The starting design was a 94-residue minibinder modelled against a (2Fe-2S) ferredoxin domain-containing protein from Proteocatella, which it met mainly with its first two helices and the loop between them. All structures and binding outcomes here were estimated computationally and have not been measured.

Target sequence: MVEVVICVGSSCHMKGSYRVVQTFKEMAQEHGVSDKINIKASFCMKNCVNGISTSVDGQLISGVNISNAPDRFLEFILPKAVSDNS

Starting design: SNARMTINLLAMAVTSGEPVTKKHMREHFLFAFIEYLRERGLSEKEVMREVRRRGREIAKRVERRFDEMMEEAKGMSEKEIEDYFFERFMEIIN

Structure prediction before any mutation:
Amino acid sequence: MVEVVICVGSSCHMKGSYRVVQTFKEMAQEHGVSDKINIKASFCMKNCVNGISTSVDGQLISGVNISNAPDRFLEFILPKAVSDNS
Amino acid sequence: SNARMTINLLAMAVTSGEPVTKKHMREHFLFAFIEYLRERGLSEKEVMREVRRRGREIAKRVERRFDEMMEEAKGMSEKEIEDYFFERFMEIIN
Repeated sequence: MVEVVICVGSSCHMKGSYRVVQTFKEMAQEHGVSDKINIKASFCMKNCVNGISTSVDGQLISGVNISNAPDRFLEFILPKAVSDNS
Repeated sequence: SNARMTINLLAMAVTSGEPVTKKHMREHFLFAFIEYLRERGLSEKEVMREVRRRGREIAKRVERRFDEMMEEAKGMSEKEIEDYFFERFMEIIN
């Protein structure tokens, strides 16, 4: 199970965190890995300076935004989801 | 809808075990109100006017119902909380 945590605090909301969440949910469904991914929300982590604060299995990934969310899913989330044996 | 997606963020926070405060709920219900108005076809100018006109009362209604909403959400799935919170959102903004 790949754990994805997305900041949904007011600062990240203004950057469009709900659209990033939606994109990750949609792409998980599209790639048939919804049962391999657990998407969680966290309120502002105080240091949301470089995009929407996002982590994948505890690893912070930088620069997530509405425009690049599909690429970030493909780069950081999908490979872990398809390699998960659970 | 963008309004429902905004409400879903609160549902996700609850099921993630993230502490949800009155401030978090107030802010996200106001964000959802903005999206609701946009979905009804209001211009950005009209949205801003409605937020200035009604925002404080909406925030007060959210805070008055916060404890009830959080108590009722206990044990619900993310989807159930989203539906429940969205119904309460619609009551609050009407």

On the binder's first helix, Met5 and Leu9 lay against target Tyr18, while Met12 reached between target Val21 and the strand running from Ile39 to Ala41. Binder Ala13, Glu18, His24 and His28 surrounded the loop residue Phe43 of the target. Binder Asn8 hydrogen-bonded to target Lys25, which also formed a salt bridge with Glu78 on the binder's fourth helix. This design was the initial reference, and each mutant was built from and compared with the reference of the time, the best design so far.

Changing binder glutamate 18 to asparagine weakened predicted binding. From its loop, the glutamate had rested against target Ser42 and Phe43 and hydrogen-bonded to the Phe43 backbone. Asparagine is shorter and uncharged and may have been a poorer partner there, but the mutant could not be placed reliably on the target.

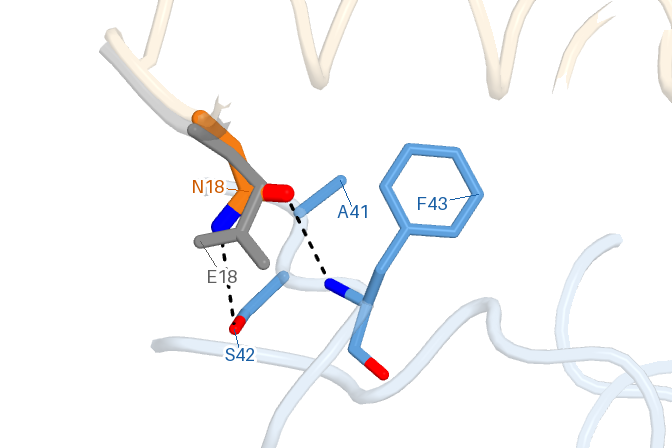
Binder glutamate 18 (old side chain, gray) to asparagine (new, orange), with target Ala41, Ser42 and Phe43 in blue. Here and below, any dashes link polar atoms that lie close in one sampled model; the text follows the consensus of the predictions, so the two can differ.

Glutamate 18 to valine, glutamate 27 to glutamine and glutamate 78 to aspartate together were predicted to be harmful. Valine has no side-chain group to bond with the target backbone, and aspartate has less reach toward target Lys25. Binder Glu27, on the second helix, had only grazed target Ser10. The modelled arrangement was too uncertain to assign blame.

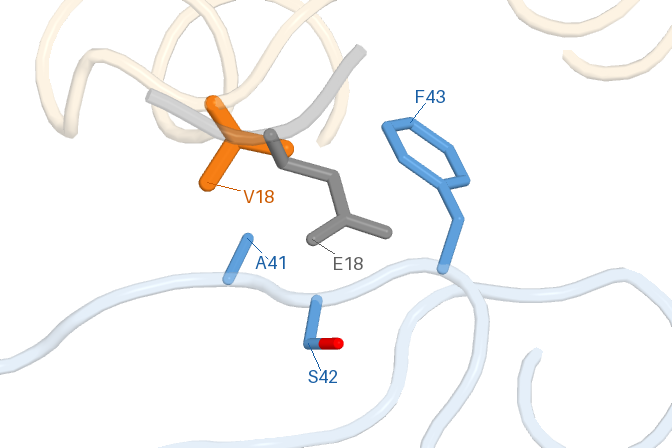
Glutamate 18 to valine, beside target Ala41, Ser42 and Phe43.

A mutant with methionine 5 to histidine, alanine 13 to tyrosine and serine 16 to phenylalanine was predicted to bind far worse. Binder Ala13 had sat against target Phe43, and binder Ser16 had touched target Lys40 and bonded to the backbone of Ala41. Large rings might have crowded these spots, although no dependable complex emerged to show it.

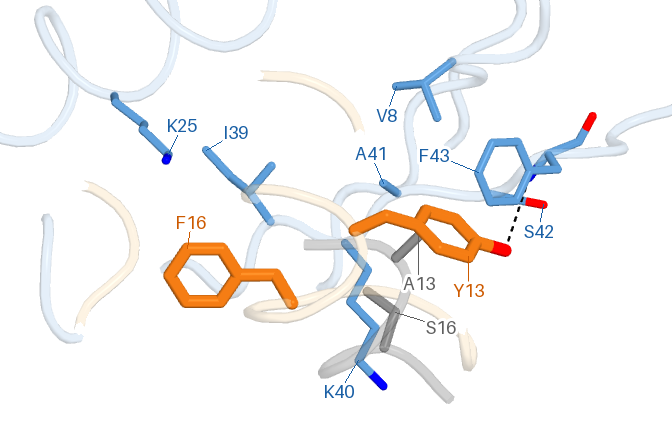
Alanine 13 to tyrosine and serine 16 to phenylalanine, near target Phe43 and Ile39 to Ser42.

With threonine 6 to asparagine, alanine 13 to threonine and glutamate 27 to tyrosine, predicted binding was much weaker. The old side chains had faced target His13, Phe43 and Ser10, respectively. Branched threonine may have fitted poorly where alanine had been, but the binding geometry was unresolved and the substitutions could not be separated.

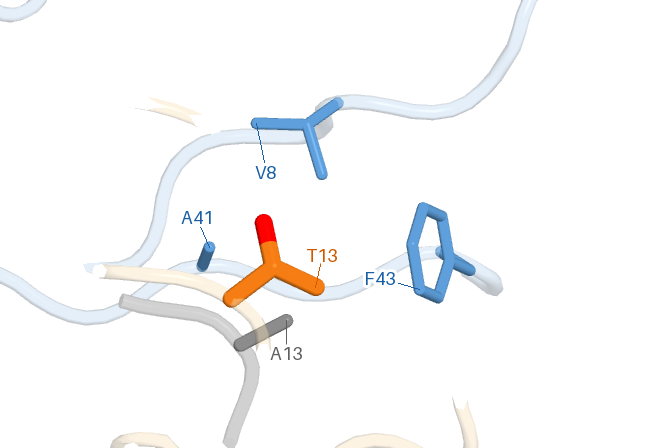
Alanine 13 to threonine, with target Val8, Ala41 and Phe43.

Methionine 5 to leucine was predicted to be harmless, with about the same outcome as the reference. Methionine had touched target Tyr18 and Gln22, whereas leucine kept only Tyr18. Nonpolar contact with the tyrosine was apparently enough.

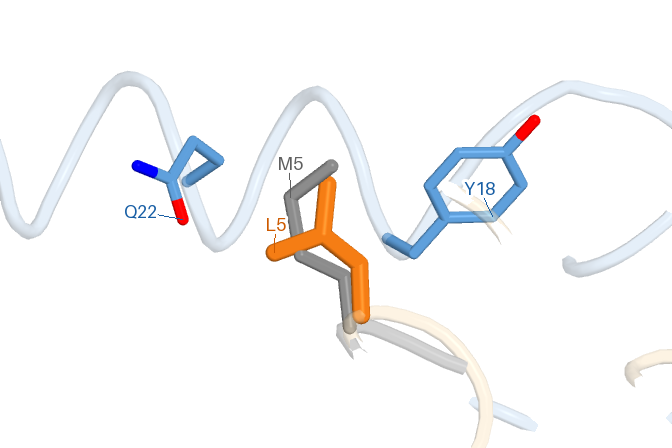
Methionine 5 to leucine, beside target Tyr18 and Gln22.

Asparagine 2 to glutamine, threonine 6 to glutamate and leucine 9 to methionine gave weaker predicted binding. These first-helix positions had covered target Tyr18, His13, Val8 and Val21. Longer, more flexible side chains, one of them charged, may have suited that surface poorly, though the new contacts could not be established.

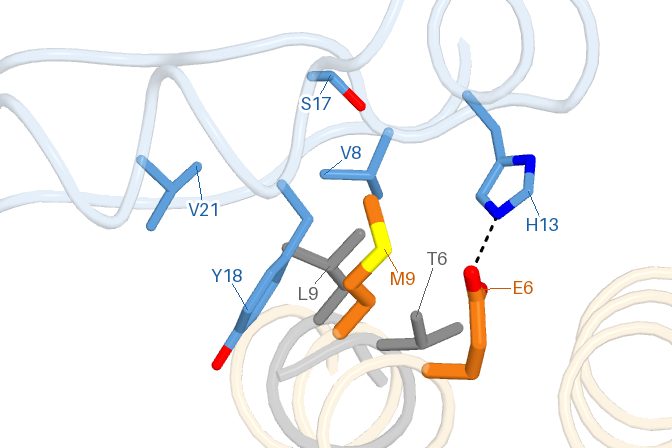
Leucine 9 to methionine and threonine 6 to glutamate, near target Val8, His13, Tyr18 and Val21.

Combining threonine 6 to valine, leucine 9 to phenylalanine and glutamate 18 to glutamine was predicted to be very harmful. Binder Leu9 had fitted among target Val8, Tyr18 and Val21, where a ring might have been too bulky, and glutamine removed the charge beside target Ser42. Without a trustworthy model of the complex, both explanations remained tentative.

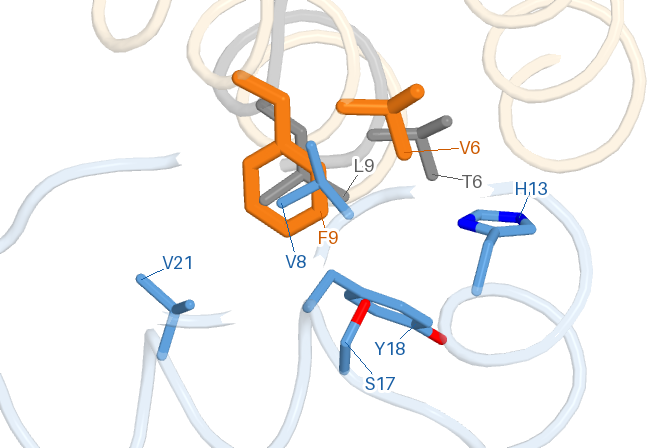
Leucine 9 to phenylalanine and threonine 6 to valine, near target Val8, His13, Tyr18 and Val21.

Threonine 6 to valine alone left predicted binding essentially unchanged. Valine, similar in shape but with a methyl for the hydroxyl, kept the contact with target His13 and added target Tyr18. The hydroxyl seemed dispensable, and the preceding loss probably involved the other substitutions.

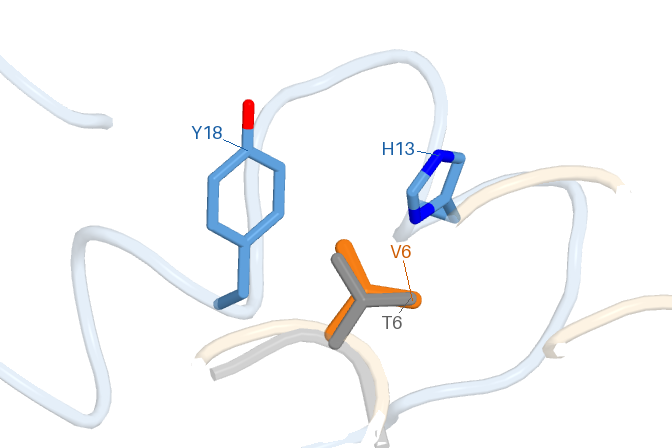
Threonine 6 to valine, with target His13 and Tyr18.

Methionine 5 to leucine, threonine 6 to valine and leucine 9 to valine together strengthened predicted binding, and this mutant became the reference. Binder Leu5 touched target Tyr18 and Gln22, and binder Val6 touched target His13 and Tyr18. Binder Val9 kept target Val8 and Tyr18 but gave up Val21, while binder Met12 gained target Lys25. Since the first two substitutions had been neutral singly, the smaller residue at 9 may have let the helix settle better, alone or in concert with them.

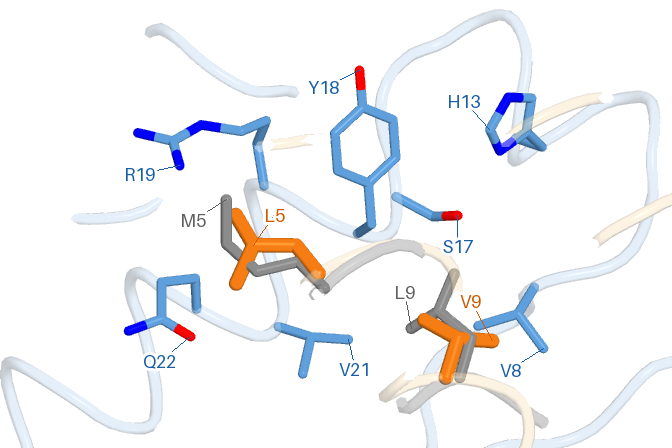
Leucine 9 to valine and methionine 5 to leucine, near target Val8, Tyr18, Val21 and Gln22.

Methionine 12 to glycine made predicted binding far weaker. The methionine had spanned target Val21, Lys25, Ile39, Lys40 and Ala41, and glycine held none of them. Binder Leu5 and Glu35 also lost target Tyr18, and binder Asn8 lost its bond to target Lys25. The long nonpolar side chain appeared to anchor the helix, which glycine may also have destabilized.

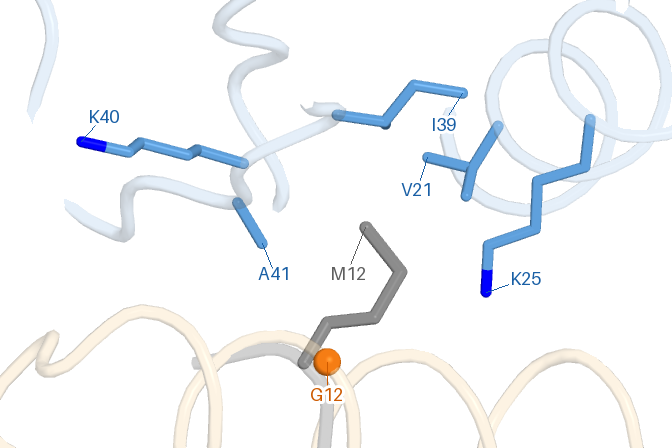
Methionine 12 to glycine, with target Val21, Lys25, Ile39, Lys40 and Ala41.

The mutant carrying threonine 15 to histidine, histidine 28 to lysine and glutamate 35 to serine was predicted to bind better and replaced the reference. Binder Lys28 kept the histidine's bond to the target Val8 backbone and its contact with Phe43, and now also lay against Val8 and bonded to target His13. Binder position 15 had no lasting contact before or after, and Ser35 gave up the bond to target Tyr18. Elsewhere, binder Val9 reached target Val21, binder Leu10 met target Phe43 and binder Glu27 bonded to target Ser10, while binder Ser16 and Glu18 lost packing on target Lys40 and Phe43, respectively. Lysine's long chain and terminal amine plausibly helped, but it was not tested alone.

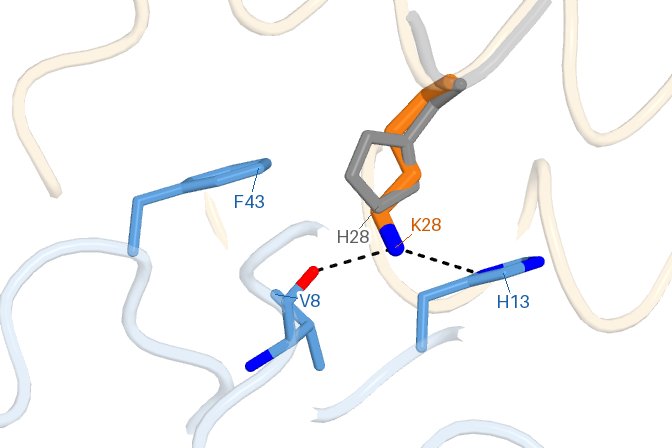
Histidine 28 to lysine, with target Val8, His13 and Phe43.

Glutamate 18 to glutamine, glutamate 27 to glycine and glutamate 78 to alanine were jointly predicted to be harmful. Binder Gln18 still bonded to target Ser42 but no longer to the Phe43 backbone. The bond to target Ser10 and the salt bridge to target Lys25 also disappeared. New contacts from binder Ala13 to target Ala41 and binder Val20 to target Phe43 evidently did not compensate.

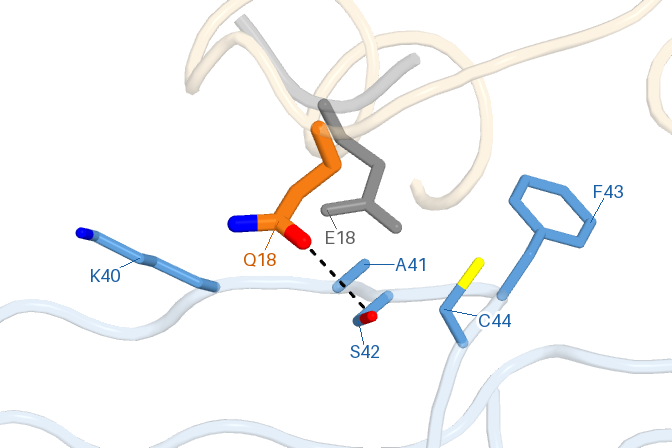
Glutamate 18 to glutamine, beside target Lys40 to Cys44.

Predicted binding fell sharply with leucine 10 to asparagine, alanine 13 to glutamate and glutamate 27 to arginine. Binder Leu10 and Ala13 had both lain against target Phe43, and binder Glu27 had bonded to target Ser10. Polar and charged groups were probably poor neighbours for the phenyl ring, though the mutant's placement was unreliable.

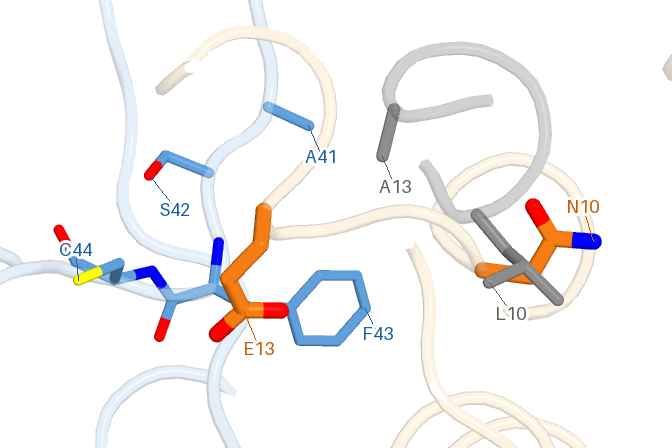
Alanine 13 to glutamate and leucine 10 to asparagine, laid onto the earlier design's pose beside target Ala41 to Cys44.

Glutamate 18 to aspartate, glutamate 27 to glutamine and lysine 28 to glycine produced a mutant predicted to bind much worse. Binder Asp18 preserved the contacts with target Ser42 and Phe43, but Gln27 dropped the bond to target Ser10. Binder Gly28 lost target Val8, His13 and Phe43 and merely brushed Met14. The first helix also exchanged contacts, losing target His13 from Val6 and the Lys25 bond from Asn8, among others. Removing the lysine was the likeliest cause, though not an isolated one.

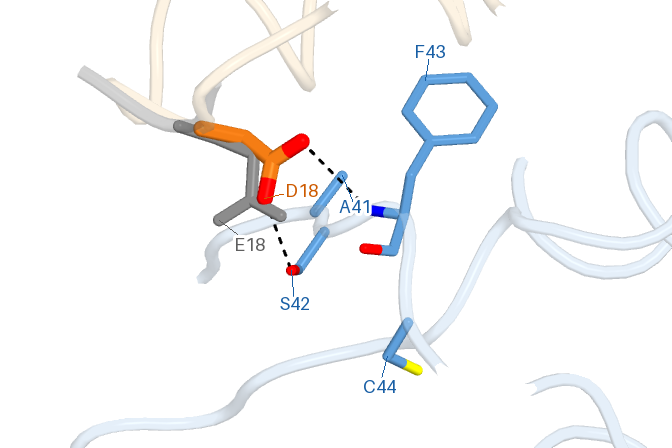
Glutamate 18 to aspartate, beside target Ala41 to Cys44.

Glutamate 78 to lysine was predicted to be harmful. It broke the salt bridge with target Lys25, and binder Asn8 lost its bond to the same residue. Binder Glu82 formed a replacement bridge, which apparently could not offset a positive charge where a complementary negative one had been.

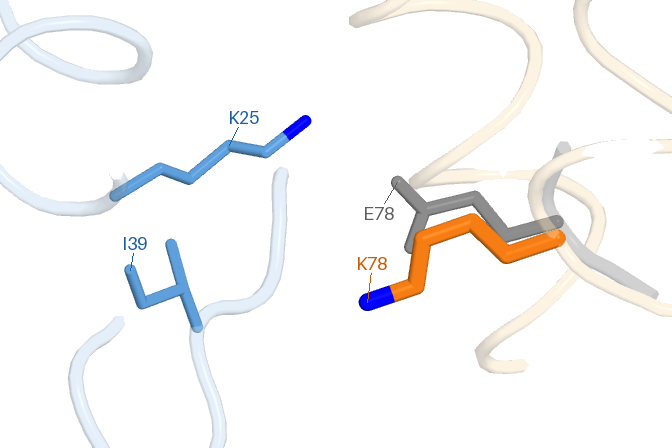
Glutamate 78 to lysine, with target Lys25 and Ile39.

After leucine 5 to lysine, predicted binding was weaker. Lysine kept target Gln22 but lost Tyr18, although binder Val20 gained target Phe43. Given that losing Gln22 had been harmless earlier, nonpolar cover on the tyrosine seemed to be the more important role of this position.

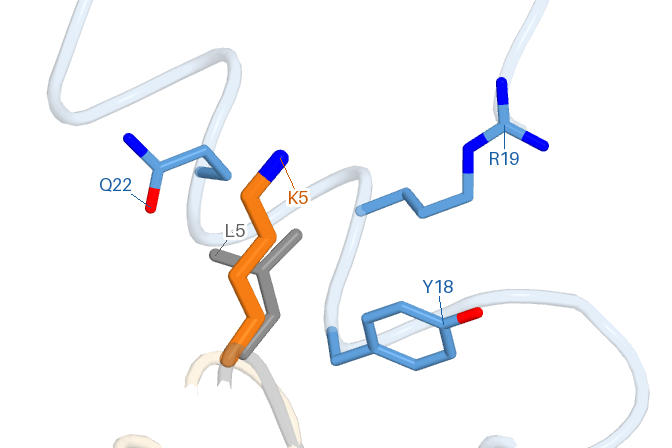
Leucine 5 to lysine, near target Tyr18, Arg19 and Gln22.

Histidine 24 to isoleucine, glutamate 27 to threonine and lysine 28 to tryptophan were together predicted to be very harmful. Binder Ile24 stayed on target Phe43, while Thr27 lost target Ser10. Binder Trp28 spread over target Val8, Gly9, Ser10 and Phe43 but lacked lysine's bonds to the Val8 backbone and His13. Binder Val9 shifted from target Val21 to Phe43, displacing or replacing the contact from binder Leu10. Added bulk seemed a poor exchange for those bonds, though the other substitutions could have contributed.

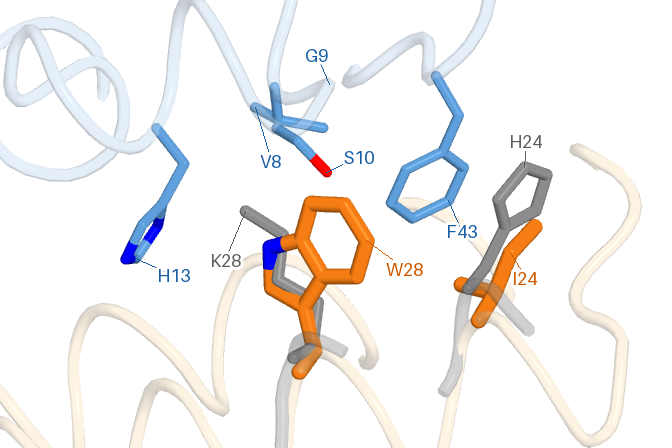
Lysine 28 to tryptophan and histidine 24 to isoleucine, with target Val8, Gly9, Ser10, His13 and Phe43.

A mutant with leucine 5 to methionine, glutamate 27 to lysine and glutamate 78 to lysine was predicted to bind worse. Binder Met5 touched target Gln22 but not Tyr18, and Lys27 scarcely reached target Ser10. Binder Lys78 again surrendered the salt bridge to Glu82, and binder Asn8 and Met12 both lost target Lys25. The charge reversal at 78, already unfavorable alone, may have explained much of this.

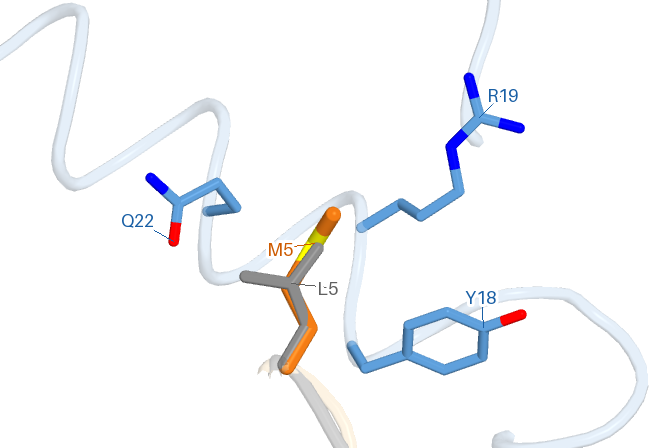
Leucine 5 to methionine, near target Tyr18, Arg19 and Gln22.

Glutamate 27 to asparagine was predicted to be helpful and was kept. The hydrogen bond to target Ser10 faded to a glancing touch, while binder Ala13 gained target Ala41 and binder Val20 gained target Phe43. Those gains had also appeared in weaker mutants, so the contacts did not fully explain the improvement.

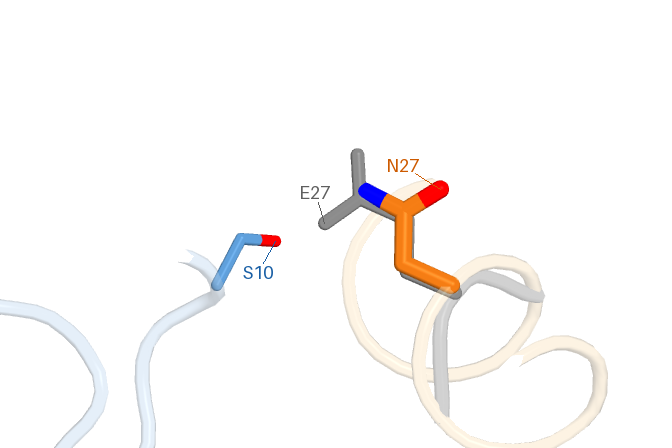
Glutamate 27 to asparagine, beside target Ser10.

This mutant was the best overall, with a confidently modelled interface and far stronger predicted binding than the starting design. It carried the substitutions to Leu5, Val6, Val9, His15, Asn27, Lys28 and Ser35.

Final design: SNARLVINVLAMAVHSGEPVTKKHMRNKFLFAFISYLRERGLSEKEVMREVRRRGREIAKRVERRFDEMMEEAKGMSEKEIEDYFFERFMEIIN

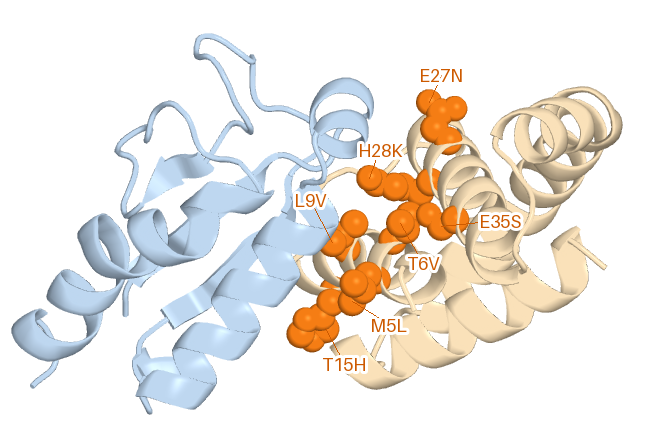
The whole final complex, with the target pale blue, the binder pale orange and the side chains that differ from the start as orange spheres.

The predictions favored compact nonpolar side chains at binder positions 5, 6 and 9 around target Tyr18, and a long nonpolar one, Met12, between target Val21 and the Ile39 to Ala41 strand. Target Phe43 was best served by binder Leu10, Ala13, Val20 and His24, with Phe31 covering target Ser10, His13 and Met14 nearby. The preferred polar partners were binder Glu18 at target Ser42, Lys28 at the target Val8 backbone and His13, and Asn8 and Glu78 at target Lys25. At binder position 27, neutral asparagine outdid glutamate despite giving up a hydrogen bond.

The clearest things to avoid, each predicted to be harmful alone, were glycine at binder position 12, lysine at 5 or 78, and asparagine at 18. Less certainly, because they came only in combinations, the predictions also disfavored a ring at 9, anything larger than alanine at 13, a polar residue at 10, and glycine or tryptophan at 28.